Substitutions in a nanobody designed against the protease Prp

The target was the ribosomal processing cysteine protease Prp from a Clostridiaceae bacterium.

Target sequence: MITVKVKRRSDGFPYALSCTGHAGYAEAGADIICAAVTALATTTLSALTDIIAVEVDYHLADGDIRCEVQQTEGLSAKQREGIVLLFDTFELGCEQLARSYNNEYIKVMRAR

Starting nanobody, numbered sequentially along the chain: EVQLVESGGGLVQAGGSLRLSCVASGIRVRSVTLAWYRQPPGNERDWVATILLFGTKYADSVKGRFTVSRDNAKNTLYLQMNSLEPEDTATYYCWDKTKKIWGQGTLVTVSS

Structure prediction before any mutation:
Amino acid sequence: MITVKVKRRSDGFPYALSCTGHAGYAEAGADIICAAVTALATTTLSALTDIIAVEVDYHLADGDIRCEVQQTEGLSAKQREGIVLLFDTFELGCEQLARSYNNEYIKVMRAR
Amino acid sequence: EVQLVESGGGLVQAGGSLRLSCVASGIRVRSVTLAWYRQPPGNERDWVATILLFGTKYADSVKGRFTVSRDNAKNTLYLQMNSLEPEDTATYYCWDKTKKIWGQGTLVTVSS
């Protein structure tokens, strides 16, 4: 089971994600569900740094992906909109993936 | 405070090589997008290369001759310049896309 969380401020602004565990769909290296979640997470991470241009703290390990925007104060309106879009799209992608496999391999949690 | 300090510029003959360094403070080079620009005498700054989280991009005029890299332990961005041409004569700047901060520049002069 992969647990997916998006962390949000009290005003709802998303600033971090985590993907922990393994889907258990297939062996490591052949698990297409683990690969899909990894692709969604690392694309979100790259877009935050390379497109939105914000500083990101991250950890990339087997079964443990974490990404956090370092500074959420002083962001431009365009940056804030982009961050919301990226995290909402990431969450949407993970939810679609979870449903495609009958919610057996991925759990998307509504974290505060 | 974010600071970027370039070094390694100098006079070199055409066909020669030079390595530029950009030492960063106040940011971590692994967590942000950094780039090299150059300003030829009497001209505007031109983009040279960008180091992305998981890749690199180059201006067509330098592809195959220039290589951008980073050393996370030294918090330093590098530009390796090979097969230098007189047209490469410029002041070279590193740039932090996140903070929109320039270094002071380092002059490269390529003699024919």

All structures and binding outcomes described here were computed, not measured.

The first step was T33H in CDR1, where the threonine hydrogen-bonded to the target's D50 and to the backbone of its T49, both in a helix. Predicted affinity rose, and the variant became the reference. The histidine lay against D50 and bonded to its backbone. Elsewhere, the binder's L53 reached the target's S46, T98 met the target's E55 and K99 formed a salt bridge with it, while K97 lost a backbone bond to D50. The larger polar ring may have fitted this part of the helix better and let the neighbouring loops settle.

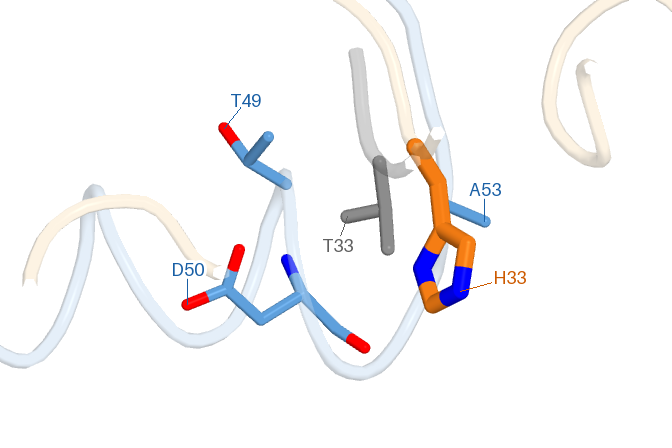
T33H is shown with the target's T49, D50 and A53, with the old side chain in gray, the new one in orange and target residues in blue. The close-ups each come from a single predicted structure, whose polar contacts are dashed; the text follows the consensus of the predictions, so the two can differ.

Step two combined R30K in CDR1 with L53P in CDR2. R30 rested on the target's strand residue Y58 and made hydrogen bonds involving both backbones. L53 touched the target's L45, S46 and Y58, and its backbone bonded to D50. The variant was far less likely to bind, by the model, and could not be placed reliably. Lysine keeps the charge but lacks arginine's flat guanidinium group, and proline constrains a loop, so either could have been responsible.

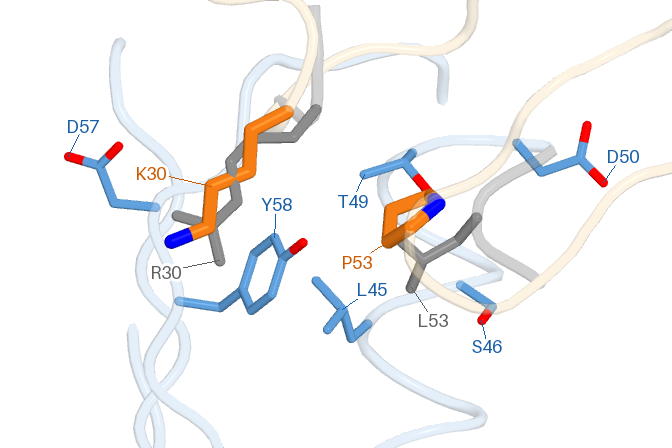
L53P and R30K are shown near the target's L45, S46, T49, D50, D57 and Y58.

Next came S31G with L53F. S31 in CDR1 held the backbone of the target's V56 through both its main chain and its hydroxyl, while L53 lay between the target's helix and Y58. Predicted affinity fell sharply, and the binding position became uncertain. Glycine removes the hydroxyl and loosens the loop, and phenylalanine may have been too bulky for the space.

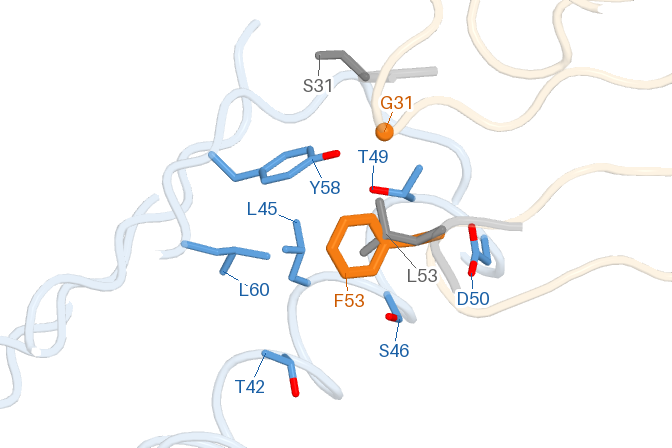
L53F and S31G are overlaid on the earlier pose, with the target's T42, L45, S46, T49, D50, Y58 and L60.

The fourth step, R30E with S31A, changed the two residues that gripped the target's strand at Y58 and V56. It was greatly inferior by the score, and no dependable complex emerged. Glutamate would bring negative charge toward a strand already carrying E55 and D57, and alanine cannot replace serine's side-chain hydrogen bond. Both are plausible costs.

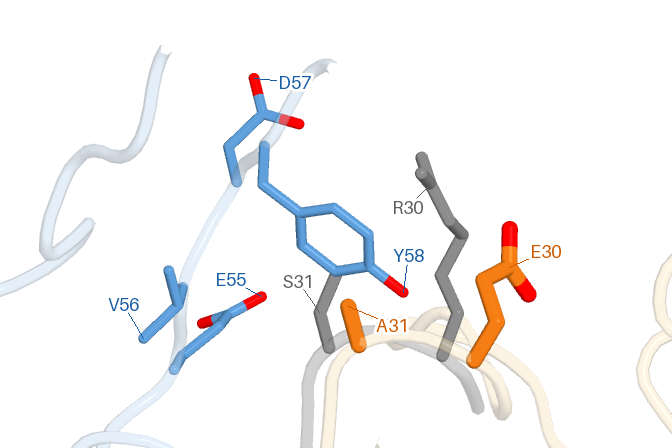
S31A and R30E are laid onto the earlier pose beside the target's E55, V56, D57 and Y58.

Step five paired R30T with L52F, replacing the arginine against the target's Y58 and the CDR2 leucine against its D50. This variant was predicted to bind much more weakly, with no trustworthy orientation. A short threonine probably covers less of the tyrosine, and a large nonpolar ring offers little to an aspartate.

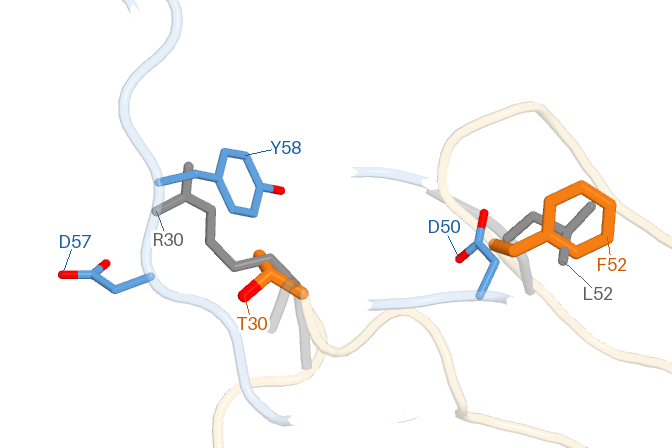
R30T and L52F are superposed on the earlier pose with the target's D50, D57 and Y58.

In step six, S31E and L53V altered the serine bonded to the target's V56 and the leucine touching its L45, S46 and Y58. Predicted affinity fell steeply, and the model could not settle on a placement. Glutamate cannot donate serine's hydrogen bond and would sit among acidic residues, while valine may have been too short for the hydrophobic patch.

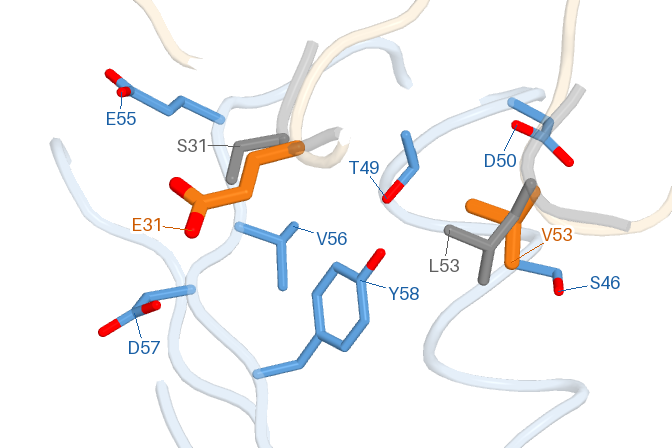
L53V and S31E are placed on the earlier pose near the target's S46, T49, D50, E55, V56, D57 and Y58.

The seventh step joined L53A, at that same patch, to K99Q in CDR3, where the lysine formed a salt bridge with the target's E55. By the model, the result was much less likely to bind, and its docking was unreliable. The pair took away nonpolar surface and a complementary charge together, so their costs could not be separated.

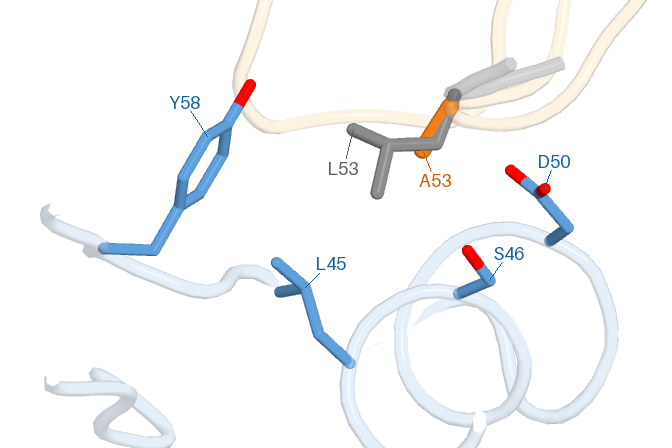
L53A is overlaid on the earlier pose with the target's L45, S46, D50 and Y58.

Step eight introduced L52K and L53I. L52 lay against the target's D50, and L53 contacted its L45, S46 and Y58 and made a backbone bond to D50. The variant was predicted to bind more tightly and became the reference, carrying H33, K52 and I53 forward.

K52 stayed against D50, though without a salt bridge. I53 kept L45 and Y58, exchanged S46 for T49 and gave up the backbone bond. H33 switched its hydrogen bond from the backbone of D50 to the side chain. Contacts with the target's E55 also shifted, as R28 and S31 gained them and T98 and K99 lost theirs. A positive charge near D50 and a branched hydrophobe in the patch both make chemical sense, but neither was tested alone.

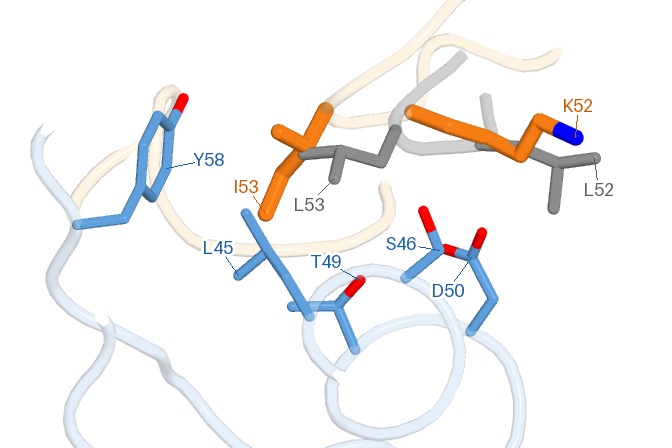
L53I and L52K are shown with the target's L45, S46, T49, D50 and Y58.

The ninth step was T98V alone, at a CDR3 threonine resting on the target's loop residue V54. It was inferior by the score. Valine kept the same contact, so the contacts did not explain the loss. Since the two side chains have nearly the same shape, the hydroxyl may have been useful at this partly polar site.

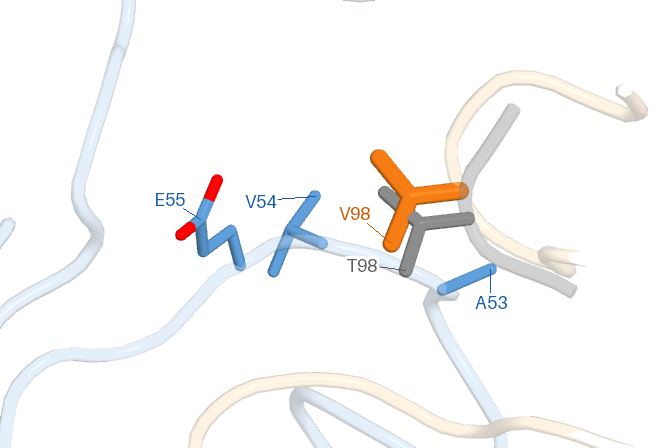
T98V is shown beside the target's A53, V54 and E55.

Step ten changed neighbours in CDR2 with I53P and F54Y. I53 touched the target's L45, T49 and Y58, and F54 lay on its T42, L45 and L60. Predicted affinity fell. Proline kept isoleucine's partners, but tyrosine no longer reached L45, and T98 left the target's V54. A new salt bridge from K52 to D50 and a hydrogen bond from the binder's framework R70 to Y58 did not compensate. Poorer hydrophobic packing may have outweighed these polar gains.

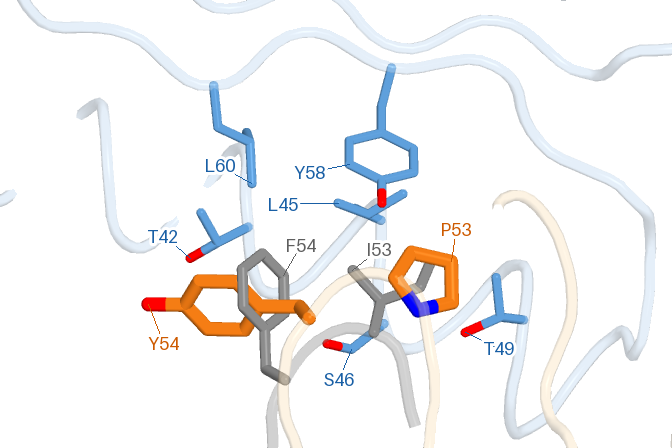
I53P and F54Y are shown with the target's T42, L45, S46, T49, Y58 and L60.

Then V32T was tried with F54Q. V32 in CDR1 leaned on the target's E55, and F54 covered its T42, L45 and L60. The model rated this variant far less likely to bind. T32 only grazed E55, and Q54 made faint contact with T42, S46 and L60. Both substitutions put polar groups where nonpolar ones had fitted, and glutamine seems a poor replacement for a ring lying on two leucines.

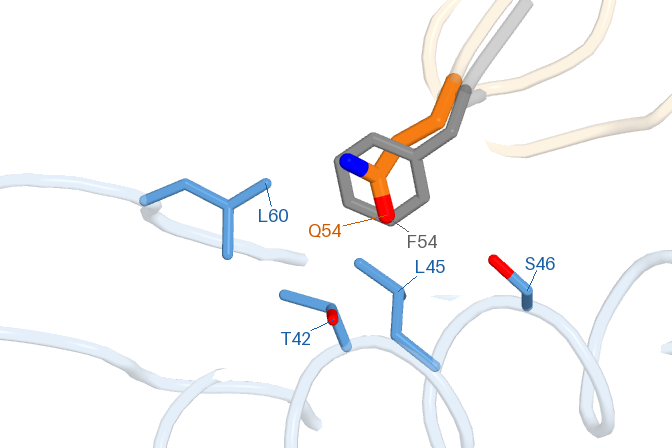
F54Q is shown near the target's T42, L45, S46 and L60.

Step twelve was the single substitution T98I, again at the threonine against the target's V54. Predicted affinity fell a long way, and the complex was no longer well defined. Taken with the smaller loss for valine, this suggested that removing the hydroxyl was costly and that added bulk made matters worse.

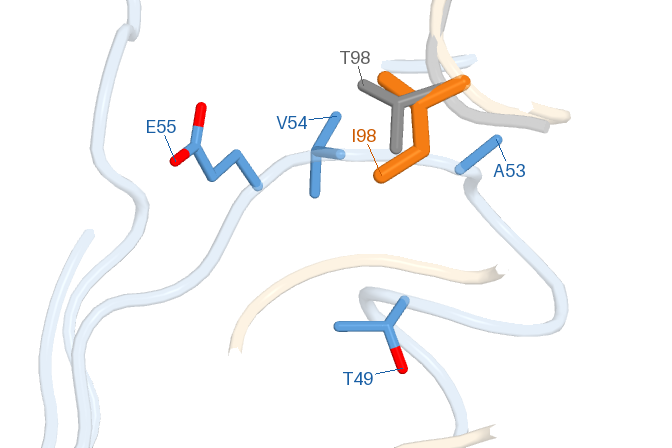
T98I is shown with the target's T49, A53, V54 and E55.

The thirteenth step combined H33N and F54Y, replacing the histidine hydrogen-bonded to the target's D50 and the phenylalanine on its T42, L45 and L60. It was far inferior by the score, with no credible binding geometry. The shorter asparagine may have missed D50, and tyrosine's hydroxyl may have suited the nonpolar surface poorly.

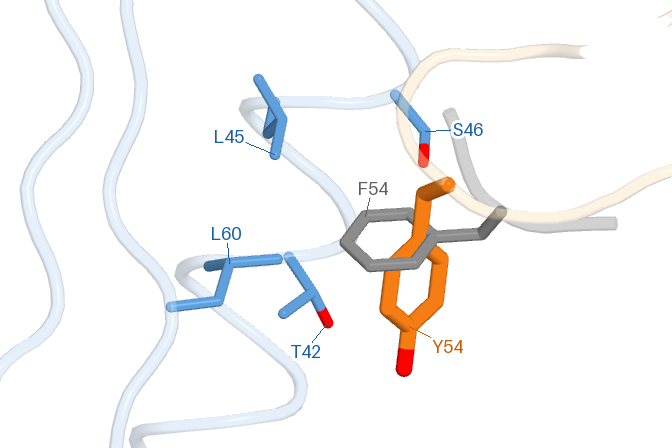
F54Y is shown beside the target's T42, L45, S46 and L60.

In step fourteen, I53P accompanied T98S. The isoleucine had contacted the target's L45, T49 and Y58, and the threonine its V54. Binding was predicted to be much weaker, and the nanobody's position was left unresolved. Proline at 53 had now appeared in three inferior variants, which made it a suspect, although it always had a partner and had kept its contacts in step ten.

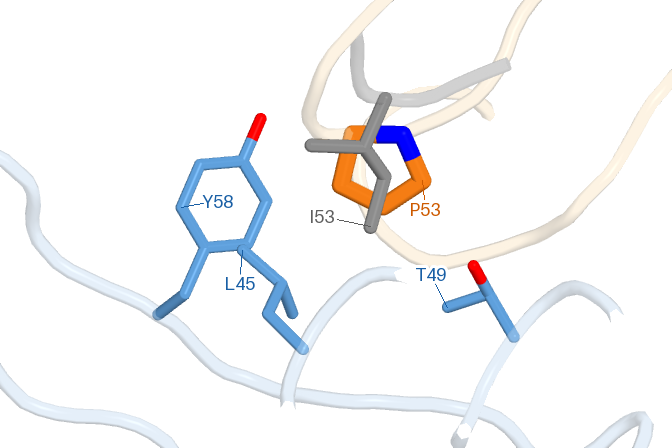
I53P is shown with the target's L45, T49 and Y58.

Step fifteen made R30E and T98L, at the residues lying on the target's Y58 and V54 respectively. The variant was much less likely to bind, by the model, which found no convincing arrangement. It repeated two likely liabilities, an acid near the target's acidic strand and a larger hydrophobe at 98.

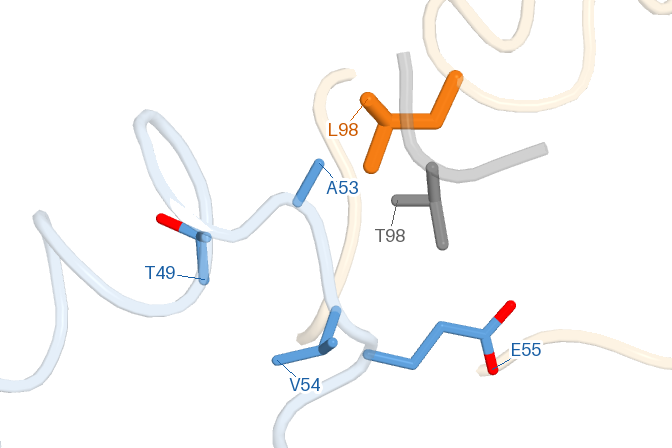
T98L is shown near the target's T49, A53, V54 and E55.

The sixteenth step introduced H33Y and T98Y, in place of the histidine bonded to the target's D50 and the threonine on its V54. Predicted affinity dropped heavily, and the nanobody shifted on the target. Y33 made no consistent contact, while Y98 spread over the target's A53, V54 and E55 and bonded to the backbone of T49. The binder's V29 now met the target's E55, D57 and Q70, but R28 and R30 lost their backbone bonds to E55 and Y58, and S31 came off E55. The large rings apparently gained local contact at the expense of CDR1's hold on the strand.

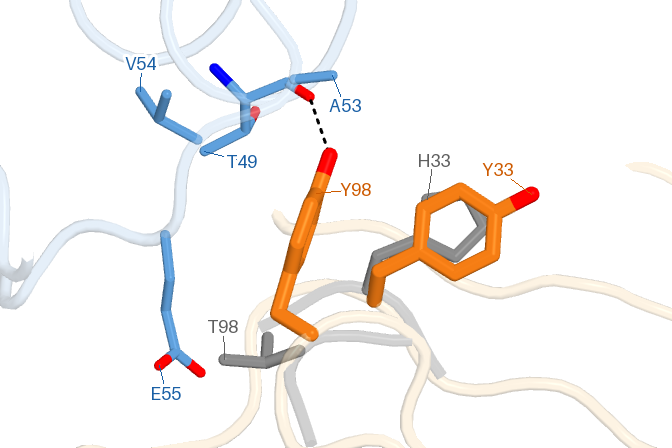
T98Y and H33Y are shown with the target's T49, A53, V54 and E55, with the old binder laid onto the new pose.

Step seventeen paired T98S with K99R. T98 rested on the target's V54, and K99 had no lasting contact in the reference. The variant was superior by the score, and both substitutions were kept. S98 retained V54 and added a backbone hydrogen bond to the target's Q71. R99 formed a salt bridge with E55 and both lay against and hydrogen-bonded to Q71, while S31 lost its contact with E55. Arginine's broad charged group plausibly linked the two target residues, with serine keeping a small hydroxyl side chain beside it. Neither can take sole credit, and T98S had also been part of the large loss in step fourteen.

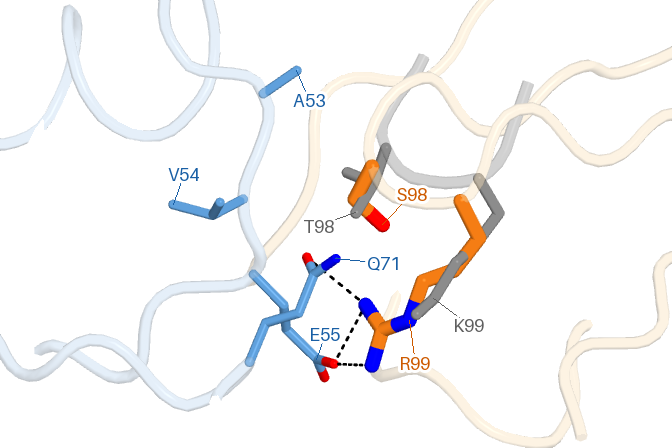
T98S and K99R are shown with the target's A53, V54, E55 and Q71.

That variant was the best of the run, carrying T33H, L52K, L53I, T98S and K99R. It was predicted to bind far more tightly than the starting nanobody, with a confidently modelled interface.

Final sequence: EVQLVESGGGLVQAGGSLRLSCVASGIRVRSVHLAWYRQPPGNERDWVATIKIFGTKYADSVKGRFTVSRDNAKNTLYLQMNSLEPEDTATYYCWDKSRKIWGQGTLVTVSS

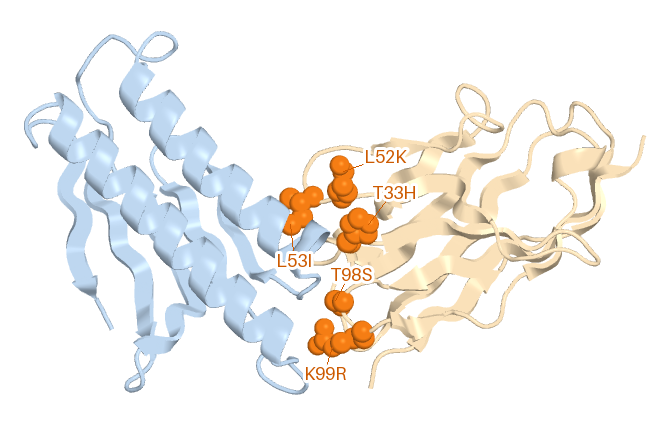
The whole final complex is shown with the target in pale blue, the binder in pale orange and the side chains that differ from the start as orange spheres.

The predictions favor a binder that holds the target's acidic strand with CDR1. R28 paired with the target's D57, R30 lay along Y58, S31 bonded to the backbone of V56, and I27 and V32 leaned on E55. Every variant that changed R30 or S31 fared much worse, though always with a second substitution. The neighbouring hydrophobic surface, formed by the target's T42, L45, T49, Y58 and L60, was best served by isoleucine at 53 and phenylalanine at 54.

Around the target's D50, the predictions favor histidine at 33, the one gain isolated by a single substitution, with lysines at 52 and 97 alongside. In CDR3 they favor a small hydroxyl-bearing residue at 98 against the target's V54, and arginine at 99 reaching E55 and Q71. The clearest thing to avoid is a hydrophobic or bulky side chain at 98. On the weaker evidence of paired substitutions, the predictions also disfavor acids at 30 and 31, proline or a markedly smaller or larger residue at 53, and polar groups at 54.